# A nanobody against a RelE/ParE family toxin, mutation by mutation

## The toxin surface and the starting nanobody

The target was a type II toxin-antitoxin system RelE/ParE family toxin from an unclassified Sphingomonas; the sequence used may be one domain of it. In such systems, an antitoxin made by the same cell holds the toxin in check.

Target sequence: MRLLWETKARNELRAILDYIGDRNVSAAARMEDAIFGTVEMVLRNPFMYRPGRVRGTREAVAHPNYVIVYKADDDTVTILAVLHARQRYP

The binder was a nanobody, a single antibody domain that makes most of its contacts through three loops, CDR1, CDR2 and CDR3.

Starting nanobody sequence: QVQLQESGGGLVQPGGSLRLSCAASGDVGRIFSVGWYRQSPGKQRELVATIYRGGVTSHVYSVKGRFTISRENAKNAWYLQMNSLKPEDTGVYYCHALTRDLLESWGQGTQVTVSS

Backbone model:
């Protein structure tokens, strides 16, 4: 599976990790591992996760507080957003 | 930062094989994925294959069954084994790394020429 990150998702990931890291570097490292570990699981099984709120998308819970929104086709996974679990979207 | 150095390119006859190598230095522990791209004369750089930290690989259709991406963790090195080479595989091959902070690094490229 090819992996793409939309600009919005890249910015959201940076903002999340910077916020946590300003307070606790070890917590930011653990969150980074959780998020990228979840991305790897999505690459292995792109269709096992629940549908997202937008048609054609899926959600993978990376951490109780953070959700990855993505879409997948036959050969590509695109990360659309990295959101706090209470954050409204679209 | 991650620095990448490619090697293993050269001239080979149609049907032949080459193995490209990509050696990484710097912040190598943060690498999430390594990919090989190629650029033929007059064309845009295109993805060939990717390998992710967890071992998942992906190959574009035109090289499936002929090319294999792999890695050797002990050496911080990645390889592209290229078999059954065709003239259309000619181009400059680049190693690309994505780190977990989503920064990208590129090597300088290695020339692959498939010609009789």
């Amino acid at each position: 599976m090819r992996l793409l990150w939309e600009t919005k998702a890249r910015n959201e990931l940076r903002a999340i990790l910077d916020y946590i890291g300003d307070r606790n570097v070890s917590a930011a490292a653990r969150m980074e591992d959780a998020i990228f570990g979840t991305v790897e699981m999505v690459l292995r099984n792109p269709f096992m996760y629940r549908p997202g709120r937008v048609r054609g998308t899926r959600e993978a819970v990376a951490h109780p507080n953070y959700v990855i929104v993505y879409k997948a086709d036959d050969d590509t996974v695109t990360i659309l957003a990295v959101l706090h679990a209470r954050q409204r979207y679209p | 930062q991650v620095q990448l150095q490619e090697s293993g390119g050269g001239l080979v006859q149609p049907g032949g094989s080459l193995r490209l190598s990509c050696a990484a230095s710097g912040d190598v522990g943060r690498i999430f994925s390594v990919g090989w791209y190629r650029q033929s004369p007059g064309k845009q750089r295109e993805l060939v294959a990717t390998i992710y930290r967890g071992g998942v690989t992906s190959h574009v259709y035109s090289v499936k069954g002929r090319f294999t991406i792999s890695r050797e963790n002990a050496k911080n090195a990645w390889y592209l084994q290229m078999n059954s080479l065709k003239p259309e595989d000619t181009g400059v091959y680049y190693c690309h790394a994505l780190t977990r902070d989503l920064l990208e690094s590129w090597g300088q490229g290695t020339q692959v020429t498939v010609s009789s």

Both the structures and the verdicts on binding came from computation, with a scoring model judging modelled interfaces, and nothing was measured. Residues are numbered sequentially along each chain, not by an antibody scheme.

The toxin's site mixed three kinds of surface. Leu3, Trp5, Leu13, Phe36 and Leu43 were nonpolar, Glu32, Asp33 and Glu40 were acidic, and Arg2, Arg10, Arg14 and Arg44 were basic. In the starting model, the nanobody's CDR1 placed Arg30 in a salt bridge with Glu32 and Phe32 against Leu3, Phe36 and Val39. Its CDR2 ran along Met1, Leu3, Leu43 and Arg44, helped by framework residue Leu47, which lay on Arg2. Its CDR3 supplied Arg100, paired with Asp33, and Leu102, set among Trp5, Arg10, Leu13 and Phe36.

Each mutant below was compared with the template, the best design so far. Try to guess each outcome from the chemistry before reading on.

## The three loops on the toxin

The first mutant was R30L/Y52V. In the template, Arg30 of CDR1 formed a salt bridge with Glu32 of the toxin. Tyr52 of CDR2 used its side chain to hydrogen-bond the backbone of Met1 and Leu3, and it also lay against Leu3 and Leu43. The mutant was far less likely to bind, by the model, and the template stayed. No reliable placement emerged for either new residue. Leucine has no charge to offer Glu32 and valine cannot hydrogen-bond through its side chain, which may be why, though the two losses cannot be separated.

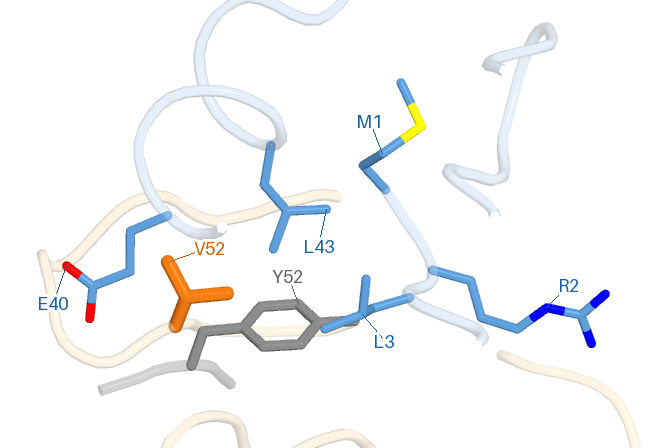
Close-up of Y52V, with the old side chain in gray, the new one in orange and target residues Met1, Arg2, Leu3, Glu40 and Leu43 in blue. Each close-up shows one of several predicted models, with close polar atoms joined by dashes; the text follows the consensus of the predictions, so the two can differ.

Next came L102Y, in CDR3. Leu102 had sat against Trp5, Arg10, Leu13 and Phe36 of the toxin. The predicted effect was strongly negative, and the mutation was dropped. The model could not place Tyr102 with confidence. One plausible reason is that tyrosine brings a polar hydroxyl to a largely nonpolar spot.

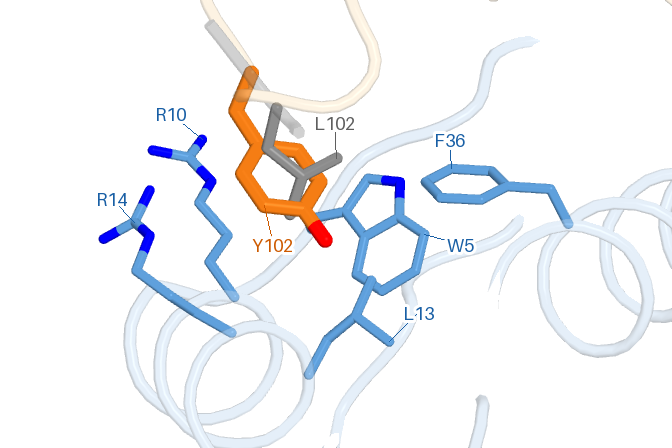
Close-up of L102Y, with target residues Trp5, Arg10, Leu13, Arg14 and Phe36.

F32M/R53K changed CDR1 and CDR2 together. Phe32 had covered Leu3, Phe36 and Val39, while Arg53 made only slight contact with Asp33 and Glu40. This mutant came out far behind in the prediction, so the template was kept. Neither new side chain had a trustworthy position. Lysine keeps arginine's positive charge, whereas methionine loses the aromatic ring of Phe32; that loss may have mattered, but the pair was not split.

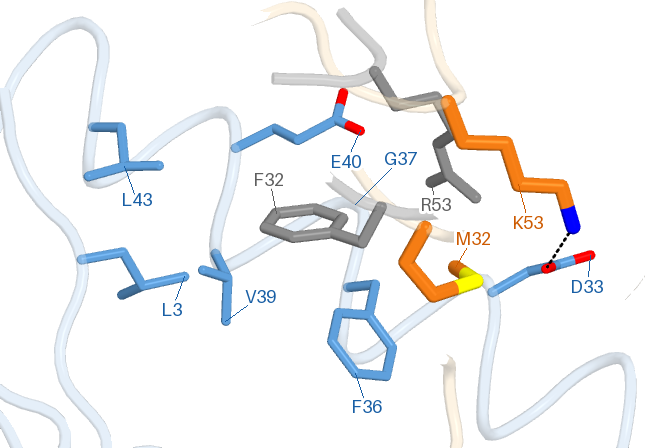
Close-up of F32M/R53K, with target residues Leu3, Asp33, Phe36, Gly37, Val39, Glu40 and Leu43.

R100K/L102G altered two CDR3 residues. Arg100 had lain over Glu32 and Phe36 and formed a salt bridge with Asp33; Leu102 had its nonpolar contacts with Trp5, Leu13 and Phe36, as well as Arg10. A large predicted loss followed, and neither mutation was carried forward. The modelled pose was too uncertain to read contacts from. Glycine has no side chain with which to cover that nonpolar patch, a likely handicap, although R100K may have contributed.

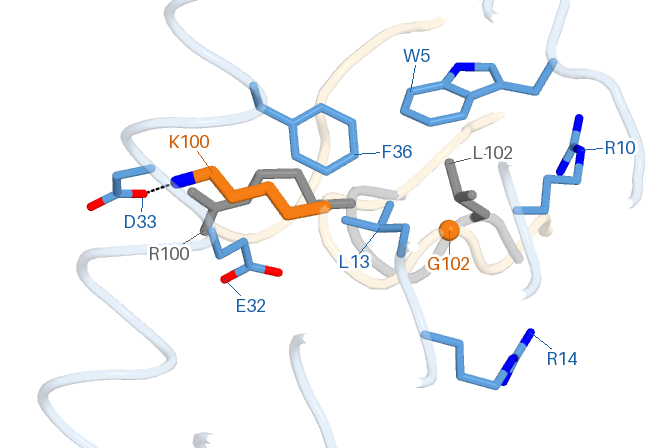
Close-up of R100K/L102G, with target residues Trp5, Arg10, Leu13, Arg14, Glu32, Asp33 and Phe36.

F32I/L102Y paired a CDR1 mutation with the tyrosine already seen in CDR3. The template's Phe32 touched Leu3, Phe36 and Val39, and its Leu102 touched Trp5, Arg10, Leu13 and Phe36. Binding was predicted to be greatly impaired, and the template was unchanged. Again, neither replacement settled into a dependable pose. Since L102Y alone had also fallen far behind, its polar hydroxyl remains a reasonable suspect, but this mutant says little about F32I.

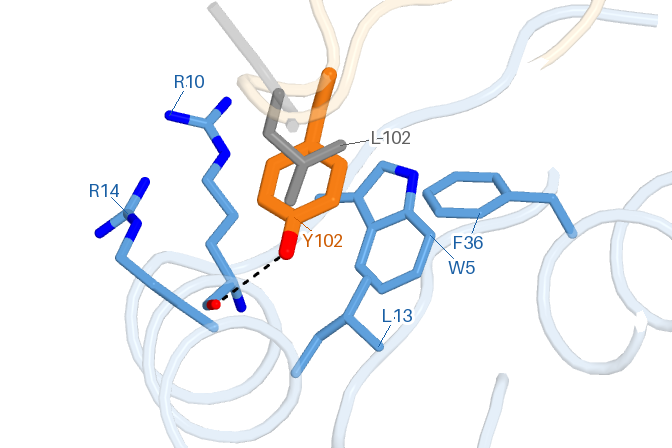
Close-up of L102Y from the F32I/L102Y mutant, with target residues Trp5, Arg10, Leu13, Arg14 and Phe36.

## CDR3 beside Trp5, Arg10 and Leu13

L102F revisited the same CDR3 position, where leucine touched Trp5, Arg10, Leu13 and Phe36. This mutant was far more likely to bind, by the model, and Phe102 became part of the template. The new ring lay against Trp5, Arg10 and Leu13, with no listed contact to Phe36, so the gain did not come from touching more residues. A larger, aromatic and wholly nonpolar side chain probably suits this patch better than leucine, and better than tyrosine with its hydroxyl.

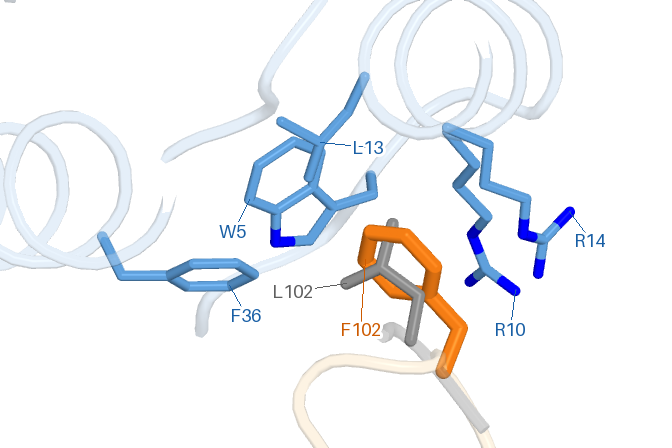
Close-up of L102F, with target residues Trp5, Arg10, Leu13, Arg14 and Phe36.

G54L/F102L put leucine at two positions. Gly54 of CDR2 had used its backbone to hydrogen-bond Glu40 and Arg44, and Phe102 had covered Trp5, Arg10 and Leu13. The mutant came out far behind in the prediction, and the template kept both original residues. Yet contacts had increased: Leu54 kept the backbone bonds and touched Glu40, Gly55 and Val56 also reached Glu40, and Leu102 regained Phe36 and a backbone hydrogen bond to Arg10. Losing the aromatic ring at 102 probably hurt, since that was the reverse of L102F; the effect of G54L remains unknown.

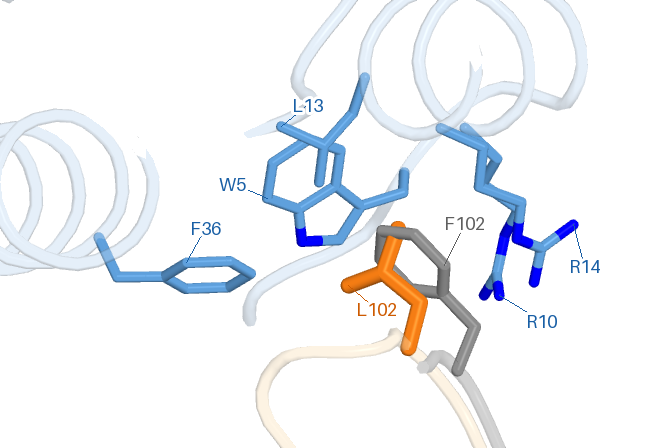
Close-up of F102L from the G54L/F102L mutant, with target residues Trp5, Arg10, Leu13, Arg14 and Phe36.

## CDR1 and the acidic residues

R30W acted on CDR1 alone, replacing the arginine that formed a salt bridge with Glu32. The model predicted a large loss, and Arg30 stayed. Trp30 made only marginal contact with Glu32. Tryptophan is bulky but uncharged, so the missing charge pairing is the likely reason.

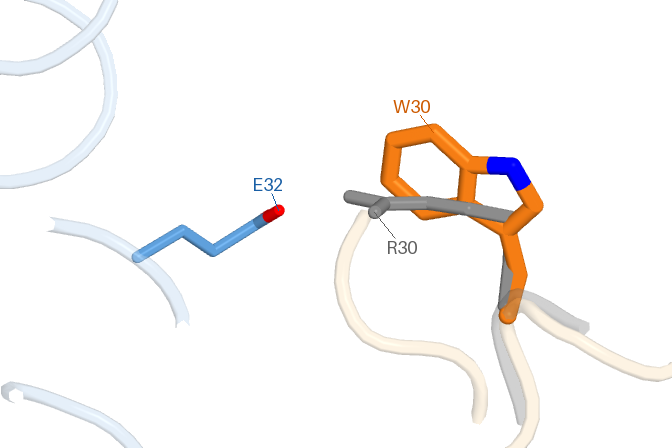
Close-up of R30W, with target residue Glu32.

F32I/R100N changed CDR1 and CDR3. Phe32 now touched Leu3, Phe36 and Glu40, while Arg100 lay over Glu32 and Phe36 and paired with both Glu32 and Asp33. The prediction barely moved, and the template was retained. Ile32 kept only Phe36, and Asn100 hydrogen-bonded Glu32. Arg30 lost its salt bridge and Tyr52 its bonds to the backbone of Met1 and Leu3, but the binder's Arg53 formed new salt bridges with Glu32 and Asp33. Those new charge pairs may have offset the losses.

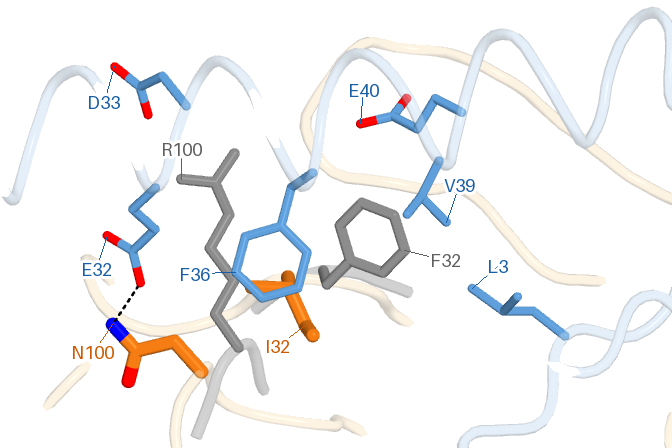
Close-up of F32I/R100N, with target residues Leu3, Glu32, Asp33, Phe36, Val39 and Glu40.

F32I was then made by itself, with the same phenylalanine contacts to Leu3, Phe36 and Glu40 at stake. The mutant was less likely to bind, by the model, a plain loss rather than a drastic one, and Phe32 stayed. Ile32 touched only Phe36, and Tyr52 lost its hydrogen bond to the backbone of Met1. The smaller, nonaromatic side chain probably covers this surface less well. Beside the previous mutant, this suggests that R100N made up for F32I in that pairing.

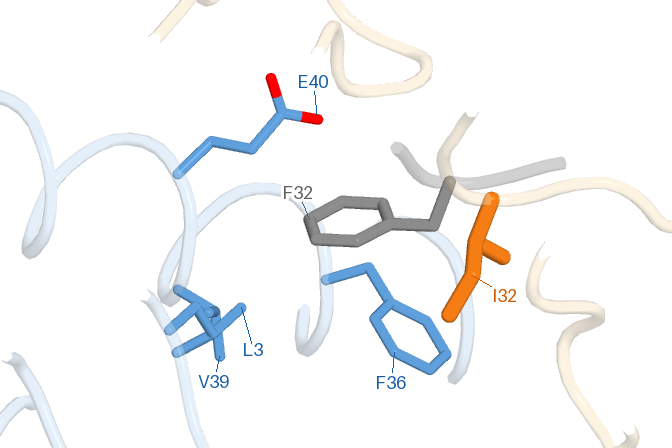
Close-up of F32I, with target residues Leu3, Phe36, Val39 and Glu40.

## CDR2 facing Glu40 and Met1

R53T replaced a CDR2 arginine that only grazed Glu40. Despite that slight contact, the predicted effect was strongly negative, and Arg53 remained. Thr53 had no confident position in the model. The contacts do not explain so large a drop.

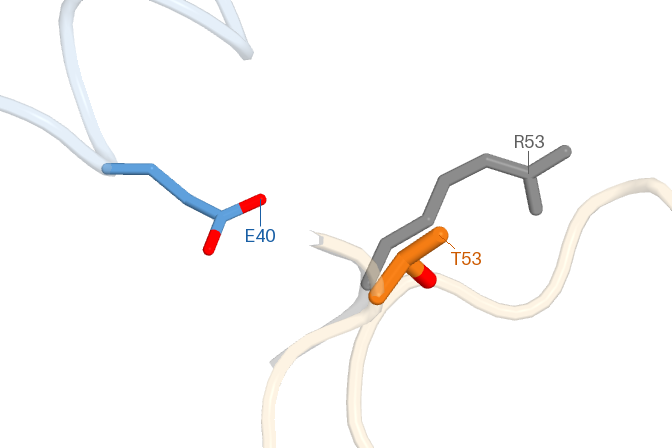
Close-up of R53T, with the mutant laid onto the template's pose and target residue Glu40.

R53D/R100L removed two arginines. Arg53 again had slight contact with Glu40, whereas Arg100 lay over Glu32 and Phe36 and formed salt bridges with Glu32 and Asp33. Binding was predicted to be much poorer, so both arginines were kept. The pose could not be trusted at either position. Replacing positive charges near an acidic surface, once with a negative one, probably weakened the attraction, but the shares are unknown.

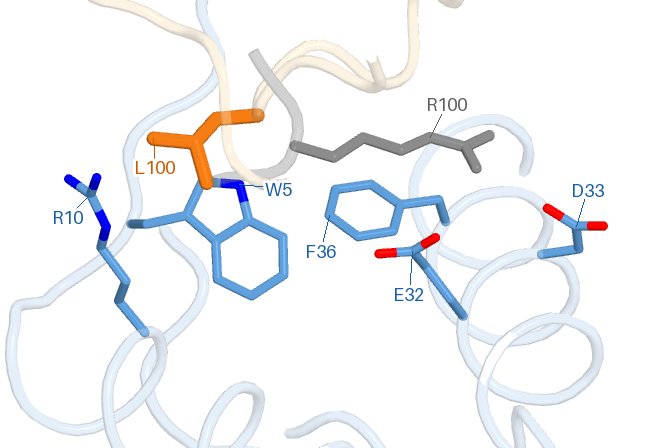
Close-up of R100L from the R53D/R100L mutant, with target residues Trp5, Arg10, Glu32, Asp33 and Phe36.

R53S/S58D changed CDR2 twice. Arg53 offered its marginal contact with Glu40, and Ser58 touched Met1 and hydrogen-bonded its backbone. The mutant came out clearly ahead in the prediction, and both mutations joined the template. Ser53 hydrogen-bonded Glu40 and Asp58 kept the Met1 contacts, while Tyr52 lost its bond to the backbone of Met1. The new bond to Glu40 may have helped, but Thr53 also carried a hydroxyl and had fared badly without S58D, so the credit belongs to the pair.

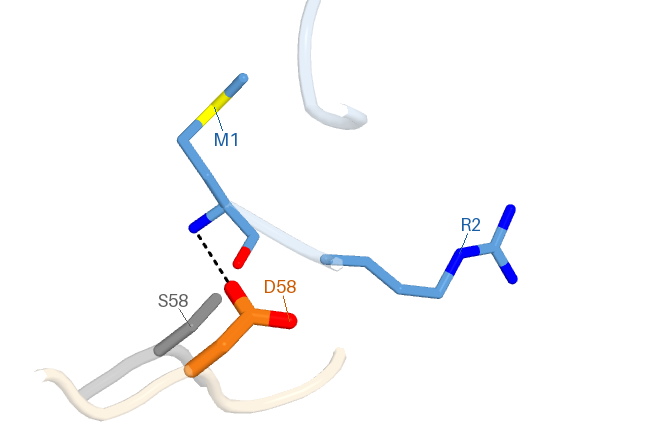
Close-up of S58D from the R53S/S58D mutant, with target residues Met1 and Arg2.

Y52S shortened a CDR2 side chain that hydrogen-bonded the backbone of Leu3 and lay against Leu3, Glu40 and Leu43. A large loss was predicted, and Tyr52 was kept. Ser52 made little contact even with Glu40, and Gly54 lost its backbone hydrogen bond to Arg44. Serine is probably too small to replace tyrosine's contacts here.

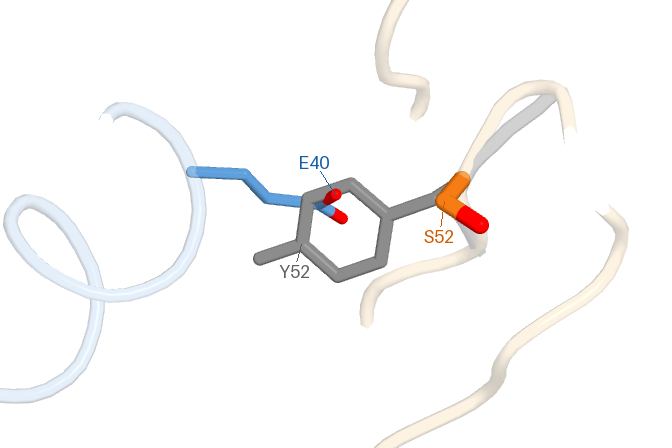
Close-up of Y52S, with the old binder laid onto the new pose and target residue Glu40.

Y52S/L98V repeated that mutation and added one in CDR3. Tyr52 had the contacts just described, while Leu98 had no steady contact with the toxin. This mutant was predicted to improve binding, a plain gain, and both mutations entered the template. Ser52 and the backbone of Ser53 now hydrogen-bonded Glu40, Phe32 reached Trp5 but left Glu40, and Leu47 touched Arg2; Asp58 lost its bond to the backbone of Met1. Because Y52S alone had failed in the prediction, L98V made the difference in this setting. Val98 still touched nothing steadily, so the contacts do not show how.

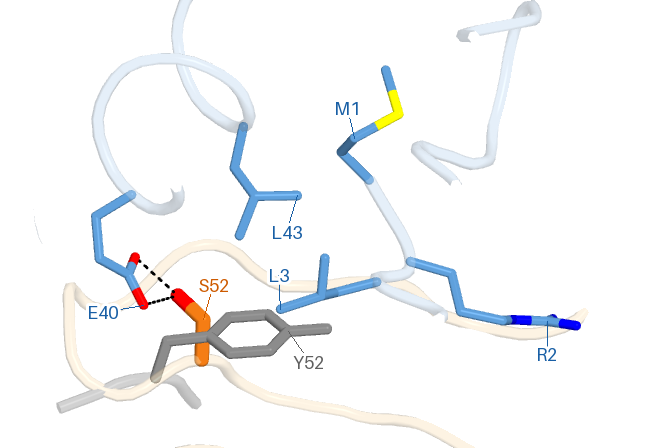
Close-up of Y52S from the Y52S/L98V mutant, with target residues Met1, Arg2, Leu3, Glu40 and Leu43.

S53G/D101G introduced two glycines. Ser53 hydrogen-bonded Glu40 through both side chain and backbone. Asp101 of CDR3 hydrogen-bonded Arg14 through its backbone, with its own negative charge close to Glu32. The mutant was far less likely to bind, by the model, and the template stood. Neither glycine was placed with confidence. Gly53 cannot make the side-chain bond to Glu40, a possible cause, though D101G was never tested apart.

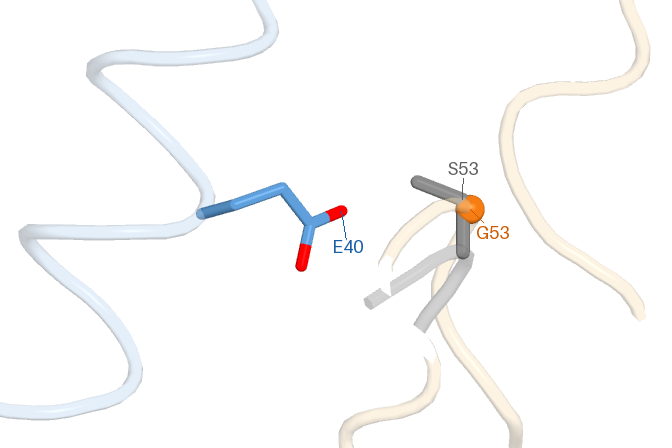
Close-up of S53G from the S53G/D101G mutant, with target residue Glu40.

S53R/F102L restored two starting residues. Ser53 held its paired hydrogen bonds to Glu40, and Phe102 covered Trp5, Arg10 and Leu13. The prediction turned sharply negative, and neither reversal was adopted. Both side chains lacked a dependable pose. Loss of the aromatic ring at 102 fits the earlier results, but S53R may share the blame.

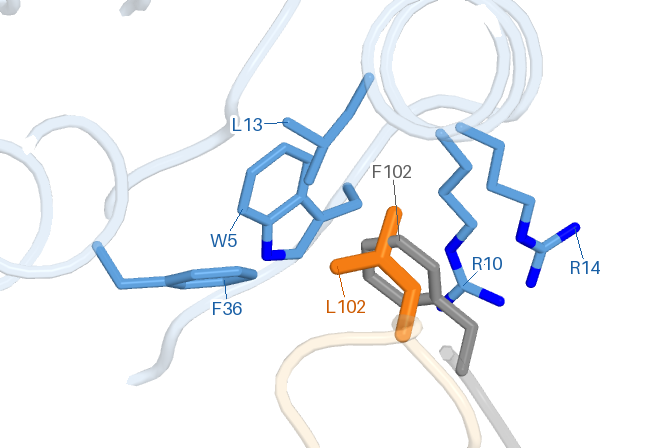
Close-up of F102L from the S53R/F102L mutant, with target residues Trp5, Arg10, Leu13, Arg14 and Phe36.

G55W placed a large side chain in CDR2, where Gly55 had only brushed Glu40. The mutant fell far behind in the prediction, and Gly55 stayed. Trp55 could not be positioned reliably. Its bulk may simply be too great for this spot.

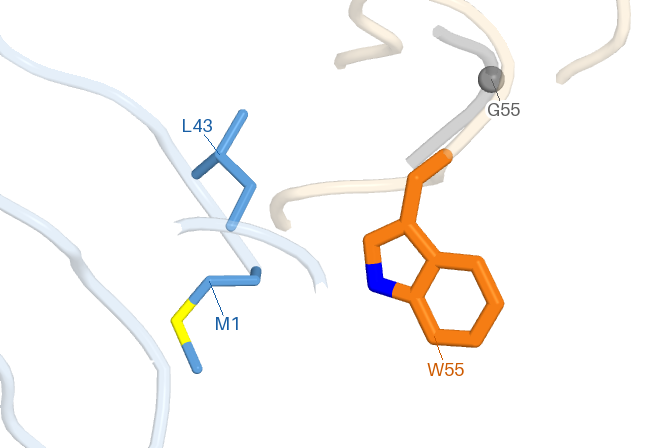
Close-up of G55W, with the mutant laid onto the template's pose and target residues Met1 and Leu43.

G55D put a smaller, negatively charged residue at the same position, again replacing a glycine with slight contact to Glu40. Predicted binding was essentially unchanged, and the template kept glycine. Asp55 made no steady contact with the toxin, which fits the small effect.

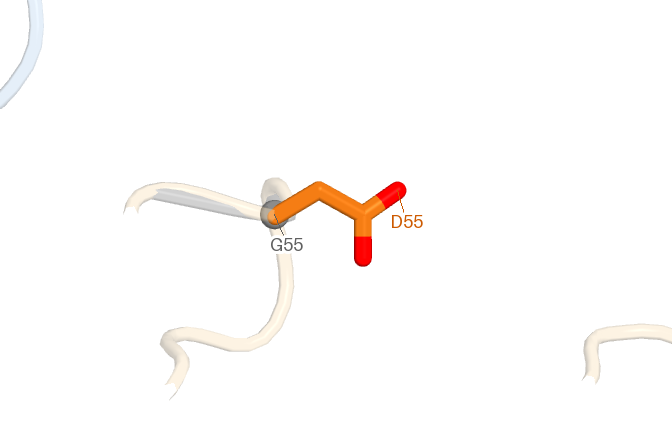
Close-up of G55D, where no target residue is close enough to be drawn.

## The assembled interface

The best design overall was the Y52S/L98V mutant, which also carried L102F, R53S and S58D. It came out far ahead of the starting nanobody in the prediction, with a confidently modelled interface.

Final nanobody sequence: QVQLQESGGGLVQPGGSLRLSCAASGDVGRIFSVGWYRQSPGKQRELVATISSGGVTDHVYSVKGRFTISRENAKNAWYLQMNSLKPEDTGVYYCHAVTRDFLESWGQGTQVTVSS

Besides the contacts already described, Asp58 formed a salt bridge with Arg2 of the toxin, Val56 lay against Met1 and Leu43, and the backbones of Thr57 and Met1 were hydrogen-bonded.

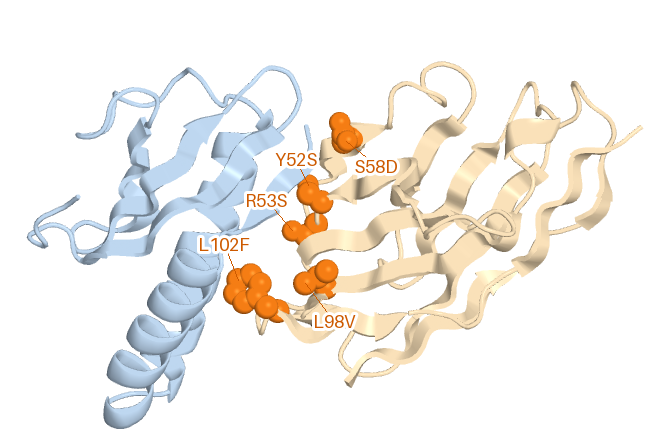
The whole final complex, with the target in pale blue, the binder in pale orange and the side chains that differ from the start as orange spheres.

## What this target wants from a binder

The predictions favored an aromatic, wholly nonpolar side chain at binder position 102, against Trp5, Arg10 and Leu13. Phenylalanine did best; leucine was weaker, and tyrosine is best avoided. Glycine also failed, though only alongside R100K. At position 32, phenylalanine was favored over isoleucine for covering the nonpolar surface around Leu3 and Phe36.

Facing Glu32 and Asp33, the predictions favored positive charge. Arg30 should stay, since tryptophan alone cost a great deal. Arg100 looks useful but is less settled: asparagine was tolerated beside F32I, when Arg53 took over the salt bridges, and lysine and leucine were tested only in company.

Around Glu40, small hydrogen-bonding residues worked in the right combination. Ser53 gained favor together with Asp58, and Ser52 only with Val98, so these are better copied as sets than singly. Position 55 accepted glycine or aspartate, but bulky tryptophan should be avoided. At position 54, the backbone contacts with Glu40 and Arg44 seem worth keeping, though the case for glycine itself remains open.